Client: The target is a rhodanese domain-containing protein from Bacillota: MNDKKIELLTTYLSLYIDHHTVLADMQNATGKYVVLDVRNAPAQVKKDQIKGAIAMPAKDLATRIGELDPAKTYVVYDWTGGTTLGKTALLVLLSAGFEAYELAGALEGWKGMQLPVETLAD

The starting minibinder is: SWRLTPRQRRVVERVENSGLFSPKAKLALYIVIGDLMRSPDPEEAQETMEMLADFFEGLLEAAQ

Predicted starting complex, target first:
């Protein structure tokens, strides 16, 4: 059964957006994507974030969903690709009808490629 | 380990059967449930799934 496995894999891969797409939007100042840092930790533990990201802890997203602009596409990221916070945030956004993705590679991948970050104030 | 409560199972069934949620949202839900079942902190997993159940019930009610 090829078609069902292809459909499942296609759906799974569609949950992610790659760094090239996000970086291009950032560099062109197109304003299409809003990047959400969904790590639950406070700033002194997080230390940095993707440049221009908005802090939106996964634990608070459902309560704060009304703050988001439905005309924007949201990109969520966690510490690594293996943690649950990114998927939890994505679930909330998709269920509320937003166009949203998890950043492939998460913060770890972004920093490993030496892409732009900013330091968080204590 | 954490397991779905009867209420949480009911909410998951409503999400699956309502027709209101995309295949992407449903897949994300099953991934999250699987991750929560493997969580080293079952009390935190329970709190997370209760929050999600409340959220889904709100969406389901608003659609009626």
């Amino acid at each position: 059964m090829n078609d069902k496995k292809i459909e499942l894999l296609t759906t799974y891969l569609s949950l992610y957006i790659d760094h090239h797409t996000v970086l291009a939007d950032m560099q062109n100042a197109t304003g299409k994507y809003v990047v959400l840092d969904v790590r639950n930790a406070p700033a002194q533990v997080k230390k940095d974030q993707i440049k221009g990201a908005i802090a939106m802890p996964a634990k608070d997203l459902a309560t704060r969903i009304g703050e988001l602009d439905p005309a924007k596409t949201y990109v969520v990221y966690d510490w690594t690709g293996g943690t649950t916070l990114g998927k939890t945030a994505l679930l909330v956004l998709l269920s509320a009808g937003f166009e949203a993705y998890e950043l492939a590679g998460a913060l770890e991948g972004w920093k490993g490629m030496q892409l732009p970050v900013e330091t968080l104030a204590d | 380990s954490w397991r779905l409560t009867p209420r949480q199972r009911r909410v998951v069934e409503r999400v699956e059967n309502s027709g209101l949620f995309s295949p992407k949202a449903k897949l994300a839900l099953y991934i999250v449930i699987g991750d929560l079942m493997r969580s080293p902190d079952p009390e935190e997993a329970q709190e997370t799934m209760e929050m999600l159940a409340d959220f889904f019930e709100g969406l389901l009610e608003a659609a009626q």

Every structure and outcome here is a computed prediction, not a laboratory measurement.

Is swapping the binder's L to M at position 52 favourable or unfavourable for binding?

Consultant: Strongly unfavourable, as predicted. L52, on the binder's third helix, rests against the target's L91, and with methionine there is no reliable binding pose. Both are hydrophobic, so leucine's compact, branched shape may be what matters.

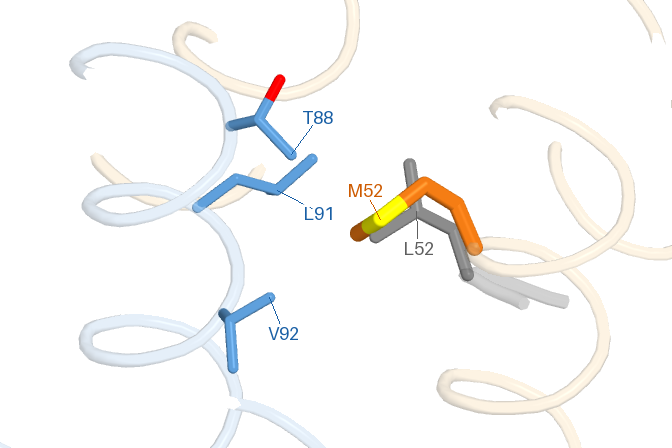
L to M at position 52 near target T88, L91 and V92, with the old side chain gray, the new one orange and target residues blue. Each close-up shows one of several predicted models, with close polar atoms joined by dashes; the discussion ignores those that don't recur across predictions.

Client: Take M to E at position 37 with P to Y at position 42. Is that enhancing, neutral or detrimental for affinity?

Consultant: Enhancing in the prediction, making this the best design so far. Neither position, on the second and third helices respectively, keeps steady contact with the target before or after. Contacts don't explain the gain, and neither swap can be credited alone.

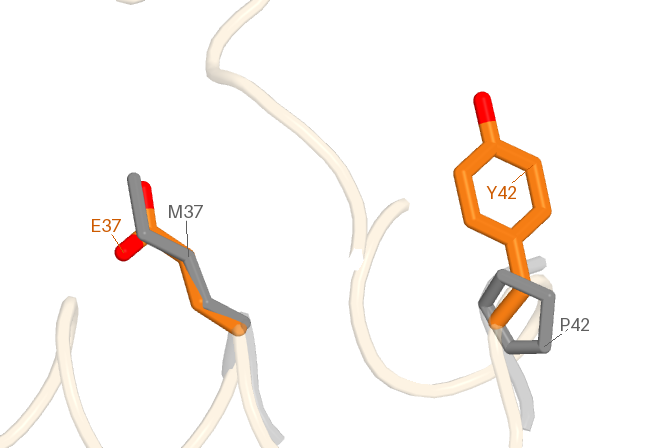
M to E at position 37 and P to Y at position 42, with no target residue close enough to draw.

Client: Up, down or flat: binding after F to Y at position 55?

Consultant: Predicted flat, so F55 stays. On the third helix, it lies against the target's A62, V92 and S95. Tyrosine keeps A62 and V92 and trades the S95 contact for a hydrogen bond to the V92 backbone. Either aromatic ring appears to serve.

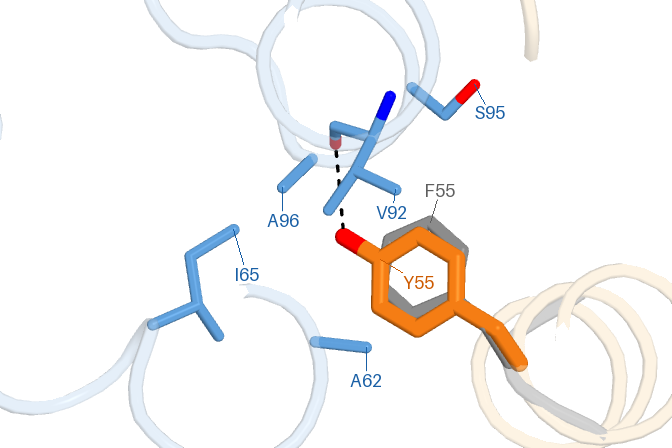
F to Y at position 55, with target A62, I65, V92, S95 and A96.

Client: Would you expect L to N at position 59 to destabilise the complex?

Consultant: Yes, it is likely to be heavily destabilised. L59, further along the third helix, sits against the target's S95, whereas asparagine only grazes S95 and A96. A polar amide probably cannot replace the cover leucine gives this surface.

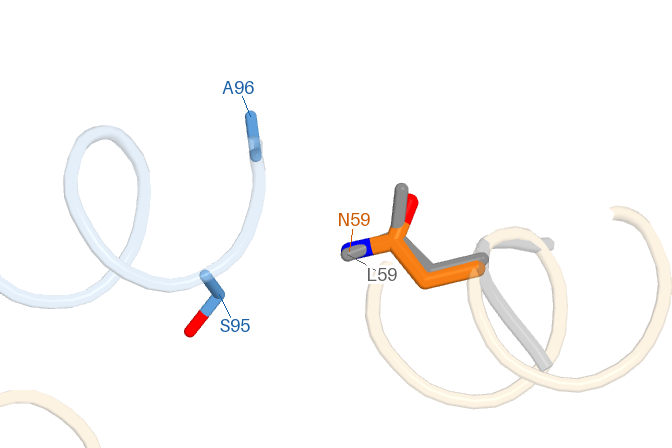
L to N at position 59, with target S95 and A96.

Client: Is Q to N at position 46 favourable or unfavourable?

Consultant: Favourable by prediction, and N46 joins E37 and Y42 in the best design so far. The swap shortens a polar side chain on the third helix. Neither version steadily touches the target, so contacts offer no explanation.

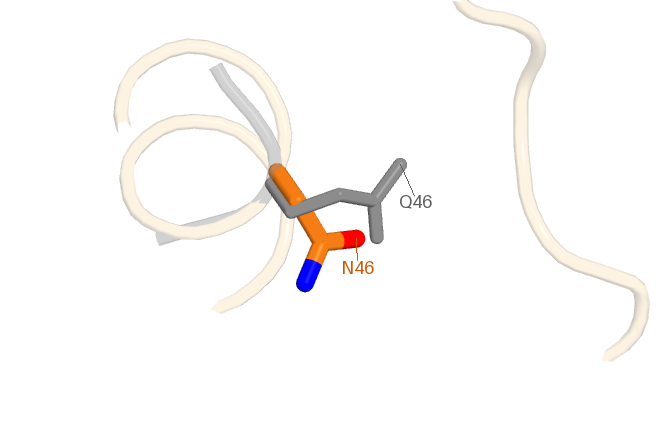
Q to N at position 46, with no target residue near enough to show.

Client: How would you classify F to L at position 55?

Consultant: Severely detrimental to predicted affinity. Leucine holds on to the target's V92 but loses A62 and S95, and the binder's neighbouring F56 loses S95 too. Since tyrosine is tolerated, the position seems to need the reach and broad face of a ring.

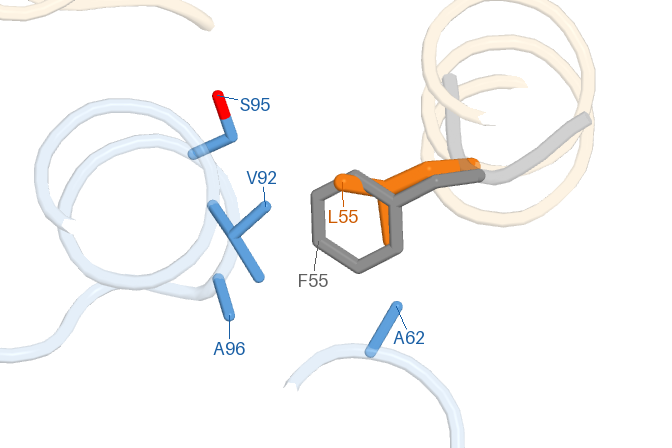
F to L at position 55, with target A62, V92, S95 and A96.

Client: Which way does binding go with P to E at position 23 and Y to P at position 42?

Consultant: It is modelled as flat, and neither swap is kept. Position 23, on the second helix, just brushes the target's T11 either way, and position 42 still has no steady contact. Y42 may be dispensable, though the accompanying swap could mask its effect.

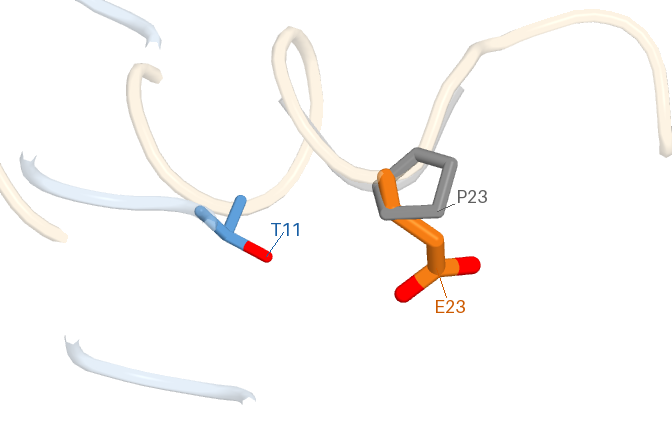
P to E at position 23, with target T11.

Client: Would F to H at position 56 destabilise the complex?

Consultant: No, it is predicted to be stabilised, and this variant becomes the best design so far. F56, on the third helix, lies against the target's L91 and S95. Histidine preserves that packing and adds a hydrogen bond to S95. A ring with polar nitrogens plausibly suits a spot where a leucine adjoins a serine.

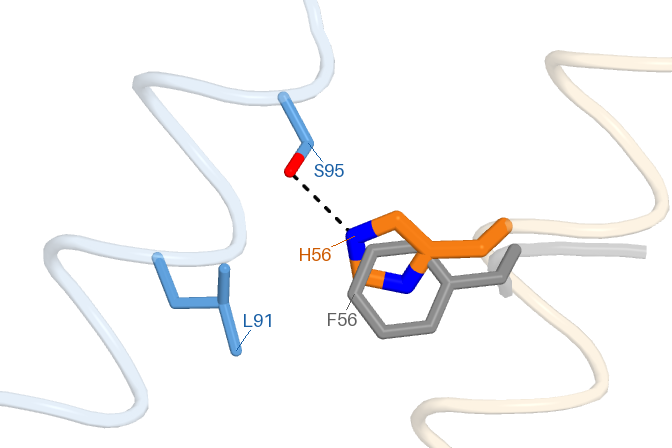
F to H at position 56, with target L91 and S95.

Client: Is A to E at position 25, together with L to K at position 59, favourable or unfavourable?

Consultant: Very unfavourable in the prediction. A25, on the second helix, nestles against the target's L94, while L59 covers S95 and A96. The variant has no dependable pose. Both swaps put charge on uncharged surface, and either could be responsible.

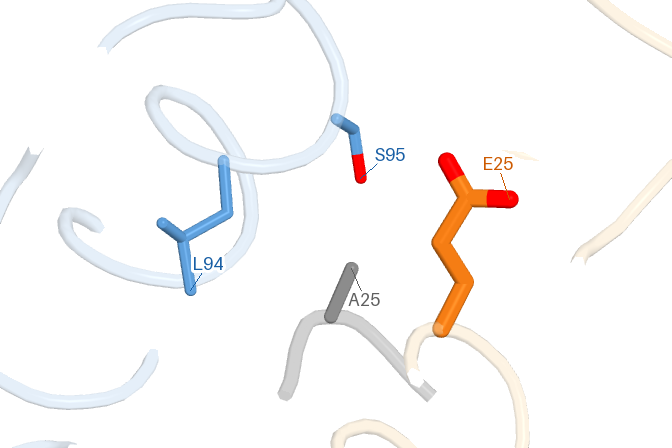
A to E at position 25, with target L94 and S95.

Client: Enhancing, neutral or detrimental: L to M at position 29?

Consultant: Predicted neutral, so L29 remains. Both side chains reach the target's L91 from the second helix. Position 52 faces the same residue yet does not tolerate this swap, which suggests a more forgiving fit at 29.

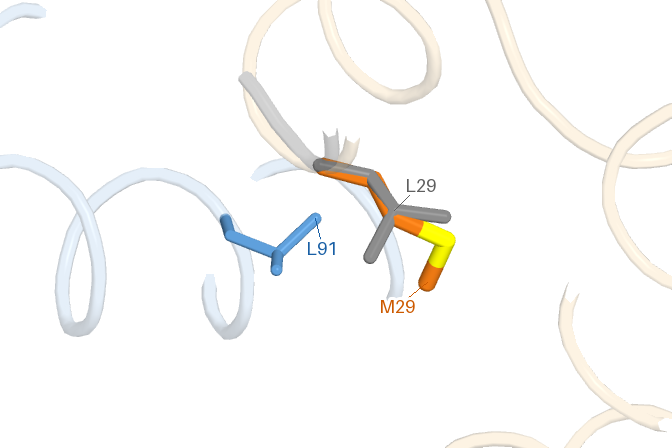
L to M at position 29, with target L91.

Client: Does binding rise, fall or hold after H to E at position 56?

Consultant: It is predicted to fall sharply. Histidine packs against the target's L91 and S95 and hydrogen bonds to the serine, while glutamate leaves no credible pose. Glutamate can accept hydrogen bonds, but it lacks the ring of histidine or phenylalanine, and burying its charge beside L91 is probably costly.

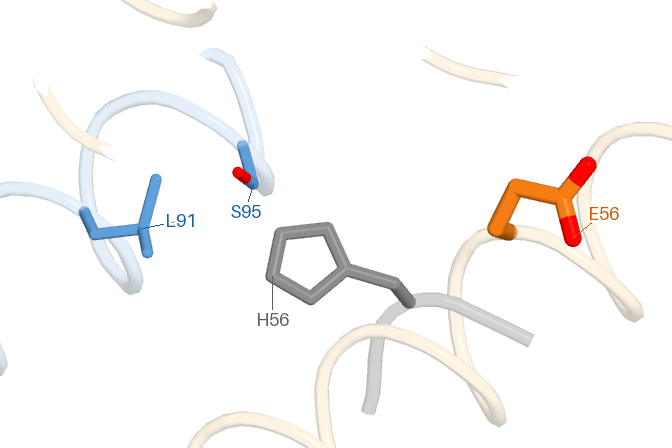
H to E at position 56, with target L91 and S95.

Client: Would P to A at position 23 plus L to I at position 27 destabilise the complex?

Consultant: No, predicted stability stays about the same, and neither is adopted. Position 23 still skims the target's T11. L27, on the second helix, touches the target's L8, T11, Y12 and L15, while isoleucine keeps only L8 and T11. Meanwhile the binder's L52 picks up the target's T88, possibly offsetting that loss.

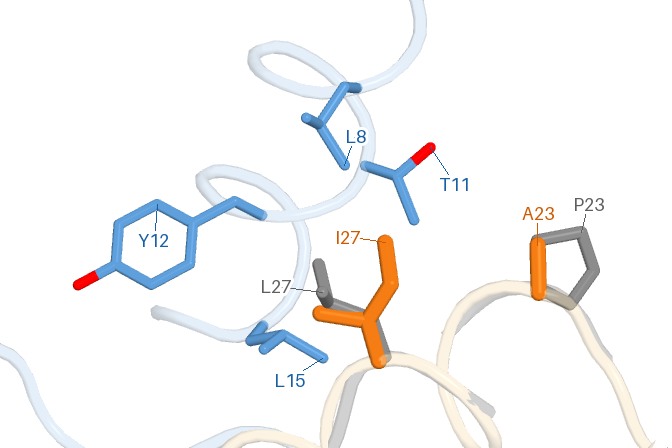
L to I at position 27 and P to A at position 23, with target L8, T11, Y12 and L15.

Client: Is H to F at position 56 with G to A at position 58 favourable or unfavourable?

Consultant: Unfavourable, the prediction says, so H56 and G58 stay. Phenylalanine still meets the target's L91 and S95 but cannot make the hydrogen bond. Position 58, also on the third helix, has no steady contact either way. The drop fits histidine's earlier advantage, although alanine may contribute.

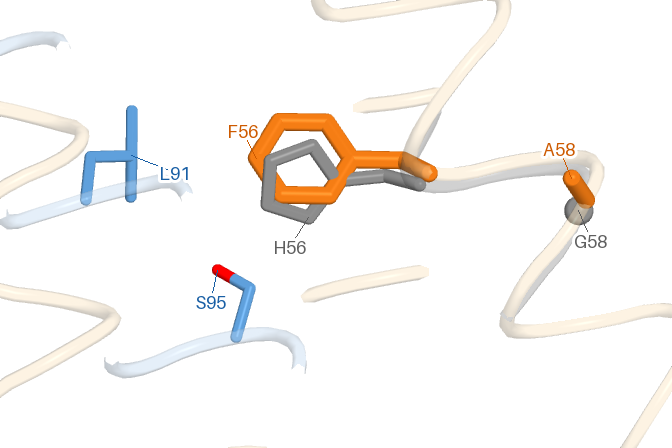
H to F at position 56 and G to A at position 58, with target L91 and S95.

Client: How do you classify A to E at position 28 with I to R at position 31?

Consultant: Highly detrimental to predicted affinity. On the second helix, A28 sits against the target's L91, and I31 against its Y12 and K87. No convincing pose survives the swaps. Glutamate may crowd L91 and arginine may repel K87, but their effects can't be separated.

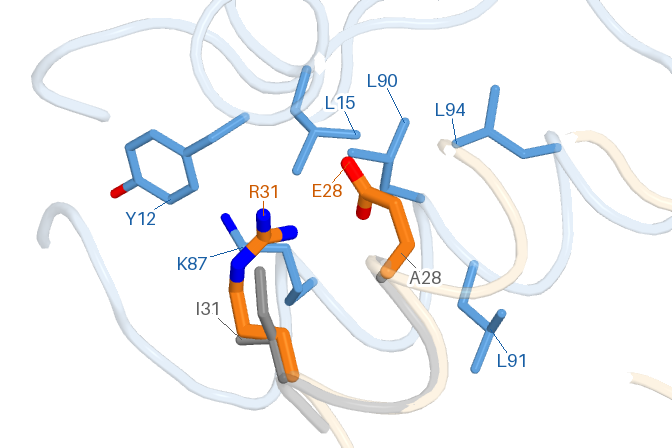
I to R at position 31 and A to E at position 28, laid onto the earlier design's pose, with target Y12, L15, K87, L90, L91 and L94.

Client: Up, down or flat after V to Q at position 32?

Consultant: Far down, as modelled. V32, on the second helix, touches the target's K87 and L91. Glutamine keeps only K87, and the binder's D35 loses its contact with the target's T84. A longer, polar side chain seems a poor replacement for valine against L91.

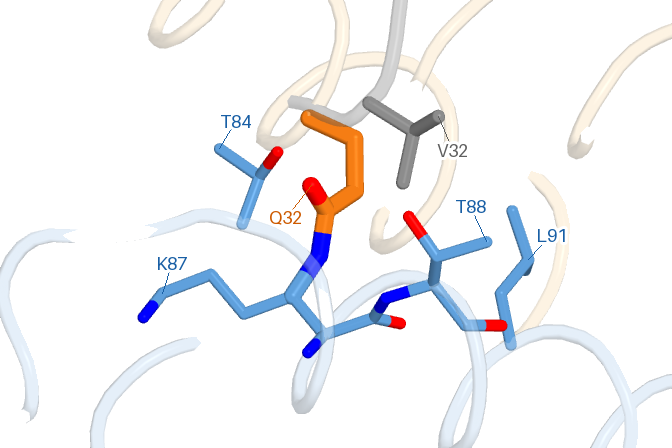
V to Q at position 32, with target T84, K87, T88 and L91.

Client: Do you expect P to H at position 23 to destabilise the complex?

Consultant: No, stability is likely unchanged, and P23 is retained. Histidine, like proline, glutamate and alanine, makes only glancing contact with the target's T11. This position appears too peripheral to matter much.

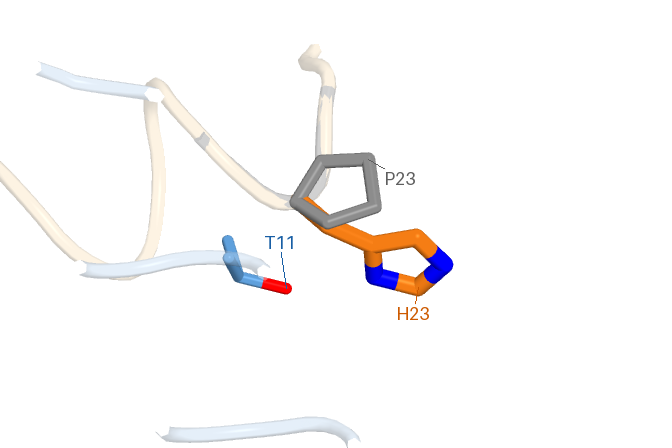
P to H at position 23, with target T11.

Client: Is L to K at position 52 favourable or unfavourable?

Consultant: Predicted to be strongly unfavourable. Leucine's packing against the target's L91 gives way to no trustworthy pose. Burying a charge may hurt, but uncharged methionine fares badly too, so losing leucine's branched shape is the likelier common cause.

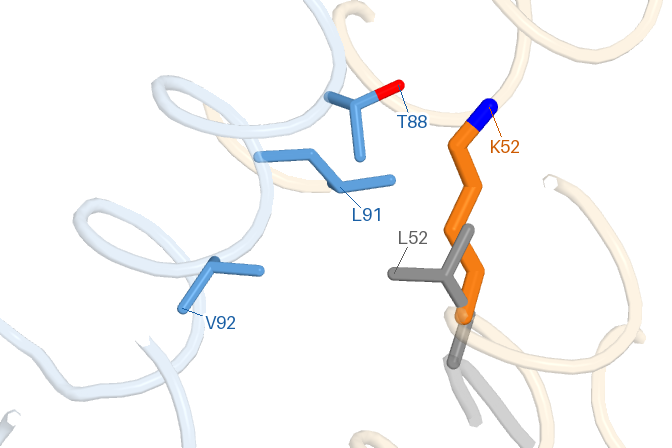
L to K at position 52, with target T88, L91 and V92.

Client: Is M to E at position 51 enhancing, neutral or detrimental?

Consultant: Neutral in the prediction, so it isn't carried forward. M51, on the third helix, lightly touches the target's A62 and T88. Glutamate has no steady contact, while the binder's L52 gains T88. Charge is presumably tolerated because this position lies at the rim.

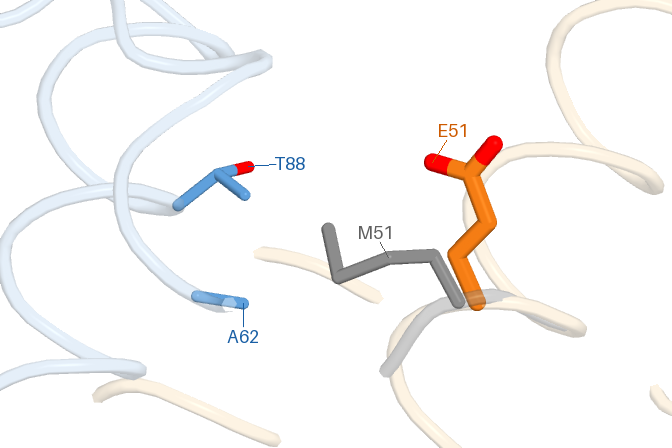
M to E at position 51, with target A62 and T88.

Client: Which design is best overall?

Consultant: The one carrying E37, Y42, N46 and H56, which has a confidently modelled interface and is predicted to bind far better than the start: SWRLTPRQRRVVERVENSGLFSPKAKLALYIVIGDLERSPDYEEANETMEMLADFHEGLLEAAQ

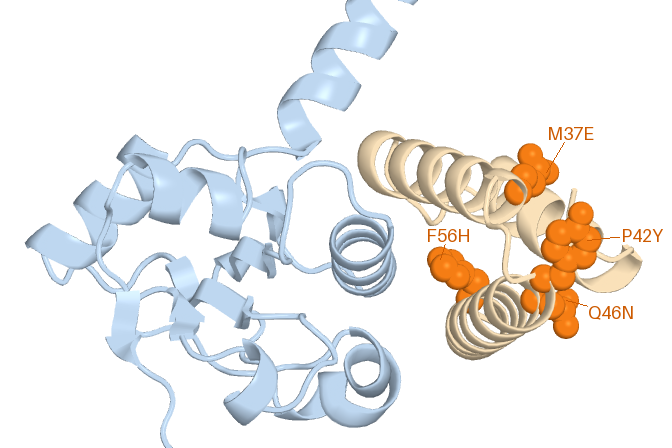
The final complex, with the target pale blue, the binder pale orange and side chains that differ from the start as orange spheres.

Client: What does this target want from a binder?

Consultant: The predictions favour close, mostly nonpolar packing from the binder's second and third helices around the target's L91 through A96. On the third helix, that means leucine at 52, an aromatic ring at 55, leucine at 59, and histidine at 56 to cover L91 while hydrogen bonding to S95.

On the second helix, they favour compact valine at 32 and accept leucine or methionine at 29. A25, A28 and I31 are worth keeping, though they are only changed in paired swaps. L27 covers the target's L8, T11, Y12 and L15, and isoleucine appears acceptable there. The binder's K24 hydrogen bonds to the target's S14 backbone, D35 does so to T84, and F21 rests on S95, but no variant tests these.

Binder positions 23 and 51 look permissive, and the gains from swaps away from the target remain unexplained. The predictions argue against charged or amide side chains in the packed centre, losing the ring at 55, and assuming that one hydrophobic residue can replace another at 52.